Engineer: What surface does the binder cover, and what are the sequences?

Analyst: It covers part of an archaeal methyltransferase-like protein 5: the N-terminal helix and following loop, plus a stretch near the C-terminus rich in aromatic side chains. All structures here are predicted, and every effect on binding is inferred from them, not measured.

Engineer: The target sequence is MKKQQLEIALQKLAPLPKQSARLEQYATPAHVAADMLWEASTAGDIESKSVVDLGCGNGIFAIGAKMLGAKDALGVDLDPEAVRIANENAQALQLIVDFEEGDVTEVGGRFDTVLQNPPFGAQSKNADRAFIKKALELAPRAYSLHNDGTEEFVQQMVSSLGARAVAVKKYKFEIPYAFEFHRKPVETISVVLLRFER

The starting minibinder, our first template, is SIEEYLEEAYEFLKEFVSEELADKIIEFLKEEYKNLSEEEFKKSLVILIQQSSEGNKYVSVYVGGKVKFYDVKTGKEIDQ

The predicted pose of the binder on its target:
Amino acid sequence: MKKQQLEIALQKLAPLPKQSARLEQYATPAHVAADMLWEASTAGDIESKSVVDLGCGNGIFAIGAKMLGAKDALGVDLDPEAVRIANENAQALQLIVDFEEGDVTEVGGRFDTVLQNPPFGAQSKNADRAFIKKALELAPRAYSLHNDGTEEFVQQMVSSLGARAVAVKKYKFEIPYAFEFHRKPVETISVVLLRFER
Amino acid sequence: SIEEYLEEAYEFLKEFVSEELADKIIEFLKEEYKNLSEEEFKKSLVILIQQSSEGNKYVSVYVGGKVKFYDVKTGKEIDQ
């Protein structure tokens, strides 16, 4: 499967109806998700691996990992609507992907790879800390998207937890204009893809 | 009402696309509404104006488990 074919498939996944209205919880664009998954796959972190998608939303990372040959993929989200939509998206592609409603901090077990896009915004440092800590508990490899301005903070936190965060790529994109939201200035956001390594 | 809801969607679309494309999208939504309750229709409807990785703008329309993509510049439906 080529990266462009992956991107096209991920574009077709049904989004959560109200997710794109929240700057702090934006949906990962399909081209960013495809590129992140491709980076992880090229590094040997996807095919035949057990993968967990923390805060899975519509299932984009877990579904994409399965399309790239992950052995097992699990998505966890606190929002039952996200879990329902993620299941419908996997079913439409005839993929077997596990999705569970739950608190990310309660996830147990061991995986080969974590994929995540933690929430942004005024409360993002608290959410970032929980996601970073859990990712390092669950797997030796993690791929995590963060606001570009928080890169140093995340690297320092990962280092304090005995691991290393490597900047892999940076993305700059506009948050989509969505119907049903009052007009707000659309801003371009800058994010960094960090790979956590133990 | 559903008519008022569709008028709001139309006014949103006109800000970003031609009147012809907005009309086409609204006709699609009207057809999909025939197969859904008002609650199901409103709950499932997502309309987004997005950019591809190549910078091209497109409209994504999700409703009732279906999706369509339209190129903003040409007004043509993009392959599914």
């Amino acid at each position: 499967m080529k990266k462009q074919q992956l991107e096209i498939a991920l574009q077709k996944l049904a989004p959560l109806p109200k997710q794109s209205a929240r700057l702090e919880q934006y949906a990962t664009p399909a081209h960013v998700a495809a590129d992140m998954l491709w980076e992880a796959s090229t590094a040997g972190d996807i095919e035949s691996k057990s993968v967990v998608d923390l805060g899975c939303g519509n299932g984009i990372f877990a579904i994409g990992a399965k399309m790239l040959g992950a052995k097992d993929a699990l998505g966890v989200d606190l929002d039952p609507e996200a879990v329902r939509i993620a299941n419908e998206n996997a079913q439409a592609l005839q993929l077997i992907v596990d999705f569970e409603e739950g608190d990310v901090t309660e996830v147990g077990g061991r995986f080969d790879t974590v994929l995540q896009n933690p929430p942004f915004g005024a409360q993002s440092k608290n959410a970032d800390r929980a996601f970073i800590k859990k990712a390092l508990e669950l797997a030796p490899r993690a791929y995590s998207l963060h606001n570009d301005g928080t890169e140093e903070f995340v690297q320092q936190m990962v280092s304090s937890l005995g691991a290393r965060a490597v900047a892999v790529k940076k993305y700059k994109f506009e948050i989509p204009y969505a119907f049903e939201f009052h007009r707000k200035p659309v801003e371009t956001i800058s994010v960094v893809l960090l790979r956590f390594e133990r | 009402s559903i008519e008022e809801y569709l008028e709001e969607a139309y006014e949103f679309l006109k800000e970003f696309v031609s009147e012809e494309l907005a009309d086409k999208i609204i006709e699609f939504l009207k057809e999909e509404y025939k197969n859904l309750s008002e609650e199901e229709f409103k709950k499932s409807l997502v309309i987004l104006i997005q950019q591809s990785s190549e910078g091209n703008k497109y409209v994504s329309v999700y409703v009732g488990g279906k999706v369509k993509f339209y190129d903003v510049k040409t007004g043509k439906e993009i392959d599914q």

Does Y5L/F12K weaken or strengthen the binder's association with the target?

Analyst: Neither, as predicted, so the template stays. Binder Y5 packs against target F179 and E180 and hydrogen-bonds to E180; leucine makes no lasting contact. Binder F12 covers target Y177, A178 and F179, while lysine reaches only F179. New links elsewhere, including a salt bridge from binder K57 to target E174, may compensate.

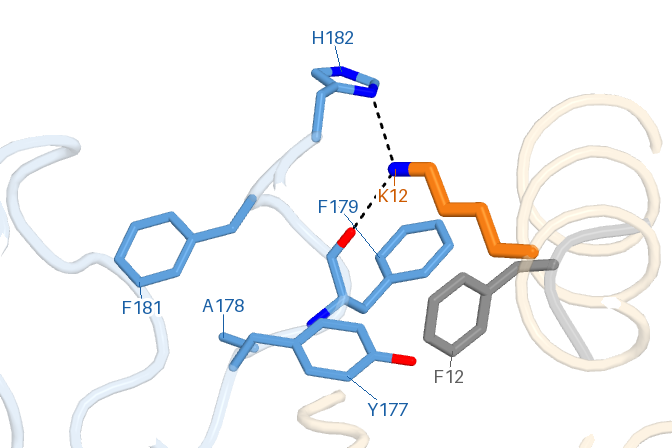
F12K beside target Y177, A178 and F179, with the old side chain gray, the new one orange and target residues blue. Here and below, any dashes link polar atoms that lie close in one sampled model; the text counts only contacts that most of the models share.

Engineer: How would you classify the effect of A9V/Y62K on binding?

Analyst: Decreased, in the prediction. Binder A9 sits against target F179, while binder Y62 rests on target A14 and P15 and hydrogen-bonds to the Q11 backbone. Valine may crowd the first site, or lysine may cover the second poorly, but the design has no reliable pose to tell us.

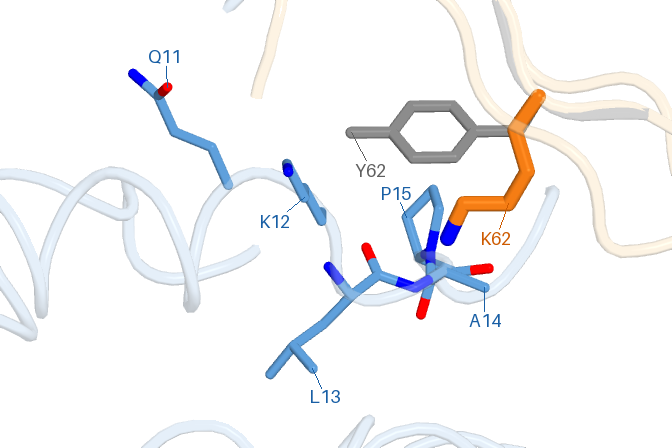
Y62K laid onto the template's pose, near target Q11, A14 and P15.

Engineer: Is F12M/I49V worse at binding than the template?

Analyst: No, they're predicted to be comparable, and the template stays. Methionine, still hydrophobic, keeps target Y177 and F179 but loses A178. In the binder's first strand, I49 packs against target Y177 and pairs with its backbone; valine only grazes it. The salt bridge from binder K57 to target E174 reappears, perhaps offsetting this.

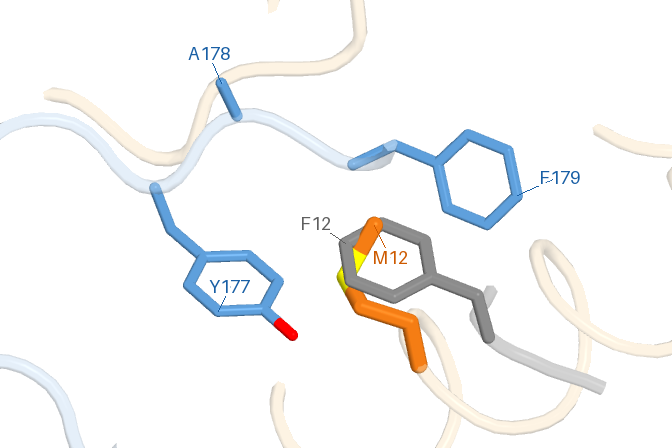
F12M beside target Y177, A178 and F179.

Engineer: Does Y5N/Y62L improve or worsen binding?

Analyst: It's predicted to worsen it. The binder gives up the rings that lie against target F179 and P15, along with their hydrogen-bonding hydroxyls. Smaller side chains plausibly cover less, though the pose is too uncertain to blame either mutation.

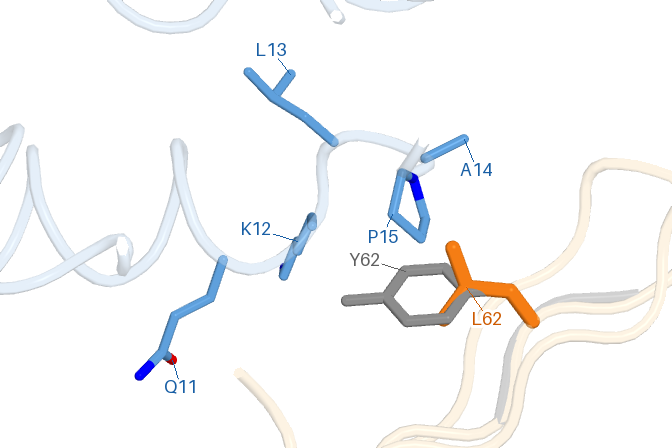
Y62L laid onto the template's pose, near target Q11, A14 and P15.

Engineer: Can I order E15P/K42E without worrying about losing binding?

Analyst: No, predicted binding drops. Neither binder residue steadily touches the target, and no dependable pose emerges, so contacts don't explain it. Proline lacks a backbone NH and might disrupt the binder's first helix.

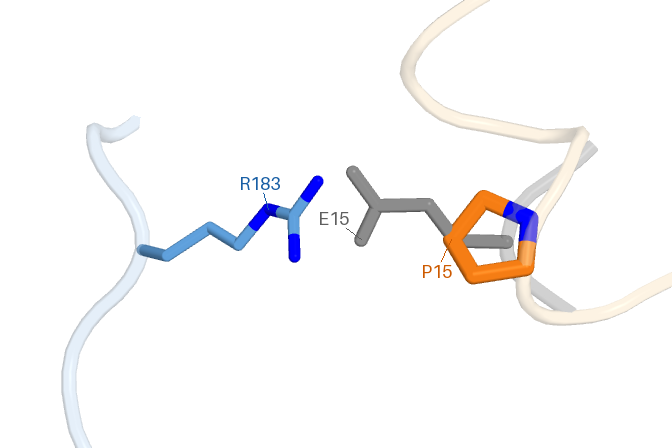
E15P laid onto the template's pose, near target R183.

Engineer: How would you characterise the impact of L45F/V46A on the bound state?

Analyst: It's predicted to be about unaltered, so the template stays. Binder L45, in a loop, touches target F179, and V46 touches target P15 and P17. Both replacements are nonpolar, but their placement is uncertain, making this weak evidence of tolerance.

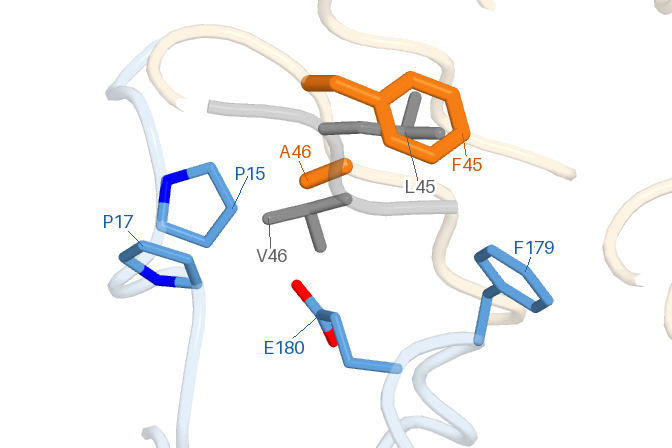
L45F/V46A near target P15, P17, F179 and E180.

Engineer: Does Q51K/S52N weaken or strengthen the association?

Analyst: It greatly strengthens the predicted association, and this becomes the template. Binder Q51, in the first strand, only brushes target H31 and E174; lysine packs against E174 and forms a salt bridge. Position 52 makes no steady contact either way. Charge pairing is the likely explanation, though the mutations aren't separated.

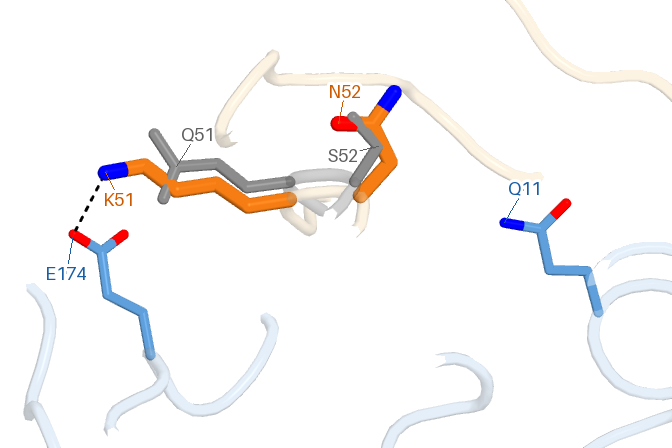
Q51K/S52N near target Q11 and E174.

Engineer: Is binding increased, decreased or unchanged with L45Q?

Analyst: Sharply decreased, as modelled. Binder L45 packs against target F179, whereas glutamine merely skims target P17 and E180. This lone mutation suggests that the ring needs a nonpolar neighbour, consistent with the tentative tolerance of phenylalanine. A new hydrogen bond from binder S53 to target E7 doesn't rescue it.

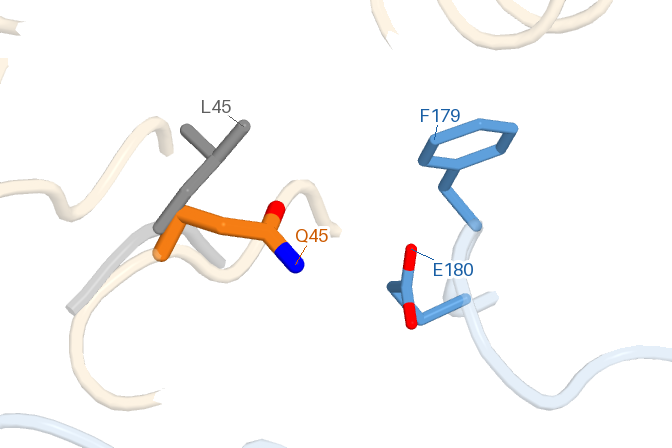
L45Q beside target F179 and E180.

Engineer: Is K51H/N52Y worse at binding than the template?

Analyst: Yes, it's predicted to be far worse. Histidine is shorter than lysine and mostly neutral, so it probably cannot sustain the salt bridge to target E174. Tyrosine also adds bulk where the binder has no steady contact. Without a trustworthy pose, either could be responsible.

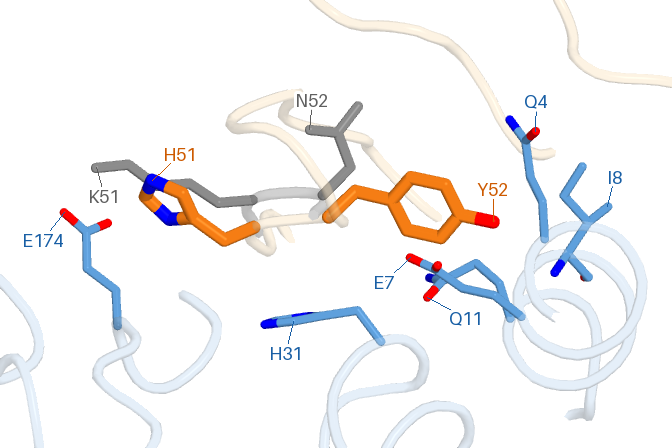
K51H/N52Y near target E7, Q11, H31 and E174.

Engineer: Can you tell me whether L48N/I49A improves or worsens binding?

Analyst: It worsens predicted binding considerably. Binder L48 packs against target P176 and A178, but polar asparagine makes only glancing contact. Alanine keeps the backbone hydrogen bond to target Y177 without isoleucine's packing, and binder K51 stops packing against target E174. Backbone pairing alone seems insufficient for this strand.

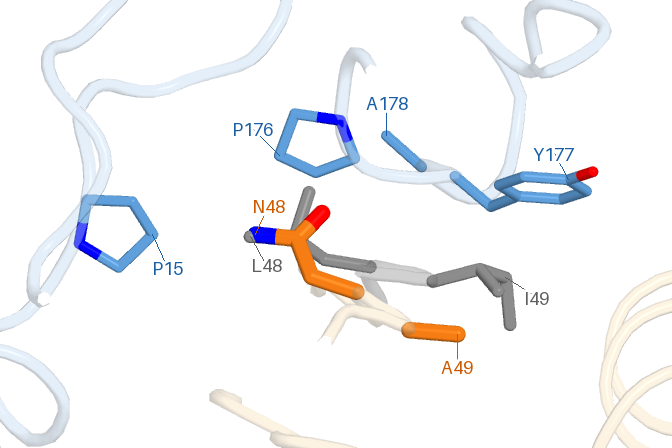
L48N/I49A beside target P176, Y177 and A178.

Engineer: Can I order F12Y/K43Y without risking binding?

Analyst: No, binding is expected to fall steeply. Binder F12 lies against target Y177, A178 and F179, where an added hydroxyl might fit badly. K43Y, in the third helix, removes a charge near target R84, which should relieve repulsion. With no credible pose, and other substitutions at 12 tolerated earlier, the cause stays unclear.

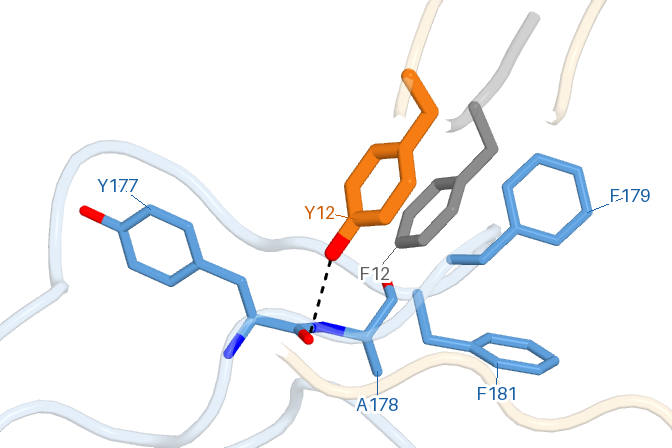
F12Y beside target Y177, A178 and F179.

Engineer: What does L48E/D79N do to the bound state?

Analyst: It strongly destabilises it in the prediction. Glutamate still touches target P176 and A178, as leucine does, and binder position 79 has no steady contact before or after. Lost contacts don't explain this; the cost may be placing a charge against a nonpolar surface.

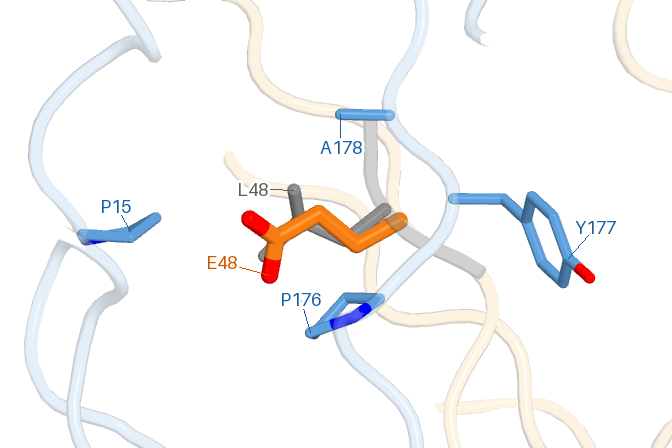
L48E beside target P176 and A178.

Engineer: Does E8K/Y62W weaken or strengthen the association?

Analyst: It strengthens it, as computed, giving a new template. Binder position 8 touches target F179 with either charge. In the second strand, tryptophan gives up tyrosine's hydrogen bond to target Q11 but spreads across L13 as well as A14 and P15. Binder Y58 also gains contact with target Q11. The broader ring may help, though E8K could contribute.

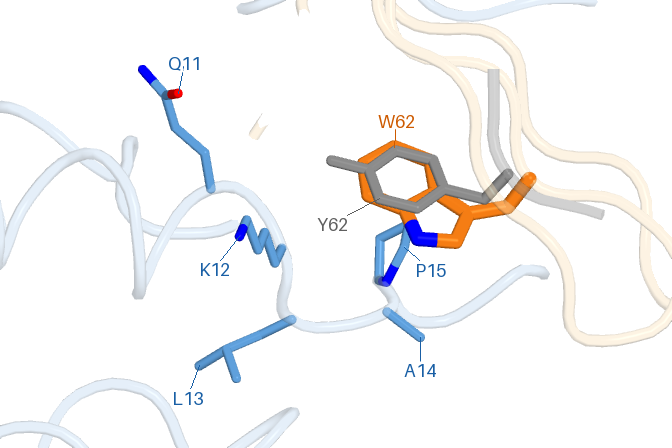
Y62W beside target Q11, L13, A14 and P15.

Engineer: How would you classify the effect of F16L/W62Y?

Analyst: A large predicted decrease. Tyrosine regains the hydrogen bond to target Q11 but loses L13. Leucine still touches target Y177, as binder F16 does, yet binder I49 stops packing there, and Y58 leaves target Q11. Both smaller side chains may loosen the interface; their shares are unknown.

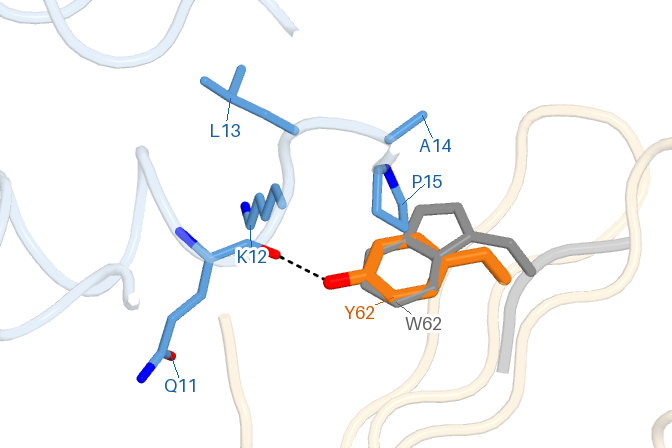
W62Y beside target Q11, L13, A14 and P15.

Engineer: Is F69L worse at binding than the template?

Analyst: No, it's predicted to be better, and it's kept. In the binder's third strand, leucine touches target Q11 and K12 just as phenylalanine does. Nearby, binder W62 gains hydrogen bonds to the backbone of target K12 and L13, and binder V67 meets target K12, while Q80 loses that contact. The smaller side chain may let its neighbours settle closer.

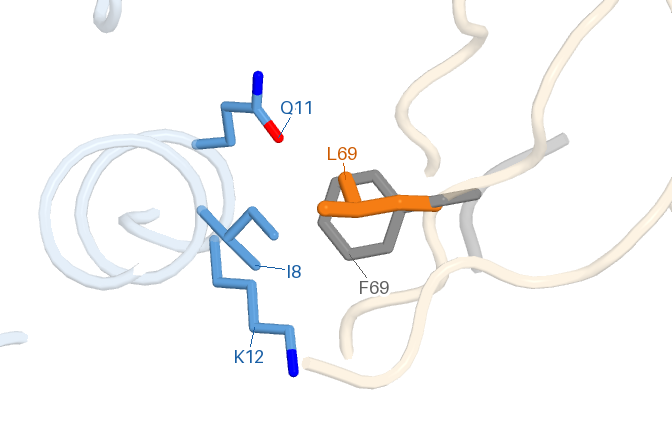
F69L beside target I8, Q11 and K12.

Engineer: Which design is best overall?

Analyst: The one carrying E8K/Q51K/S52N/Y62W/F69L, with a confidently modelled interface and far better predicted binding than the start. Its sequence is SIEEYLEKAYEFLKEFVSEELADKIIEFLKEEYKNLSEEEFKKSLVILIQKNSEGNKYVSVWVGGKVKLYDVKTGKEIDQ

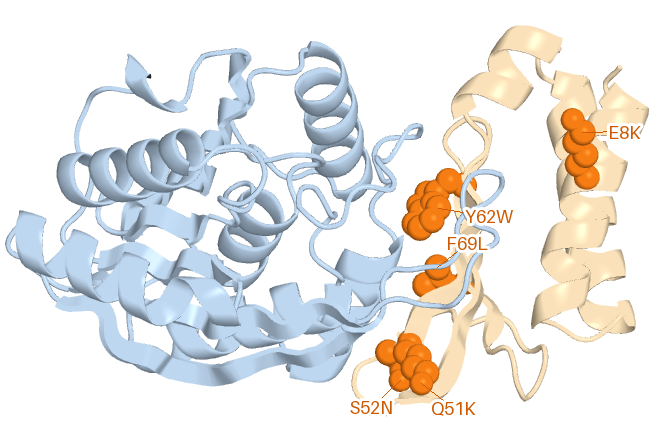
The final complex, with the target pale blue, the binder pale orange and side chains that differ from the start as orange spheres.

Engineer: What does this target want from a binder?

Analyst: The predictions favor a strand whose I47 and I49 pair with the backbone of target F179 and Y177. Hydrophobic side chains surround that pairing: binder F12, F16, L45, L48 and I49. They also favor lysine at binder 51 facing target E174, tryptophan at 62 over target L13 to P15, and leucine at 69 against target Q11 and K12.

They disfavor glutamine at binder 45 and, less certainly, polar or charged residues at 48, smaller side chains at 62 and proline in the first helix. Only the mutations at 45 and 69 are seen alone, so the other preferences rest on paired changes.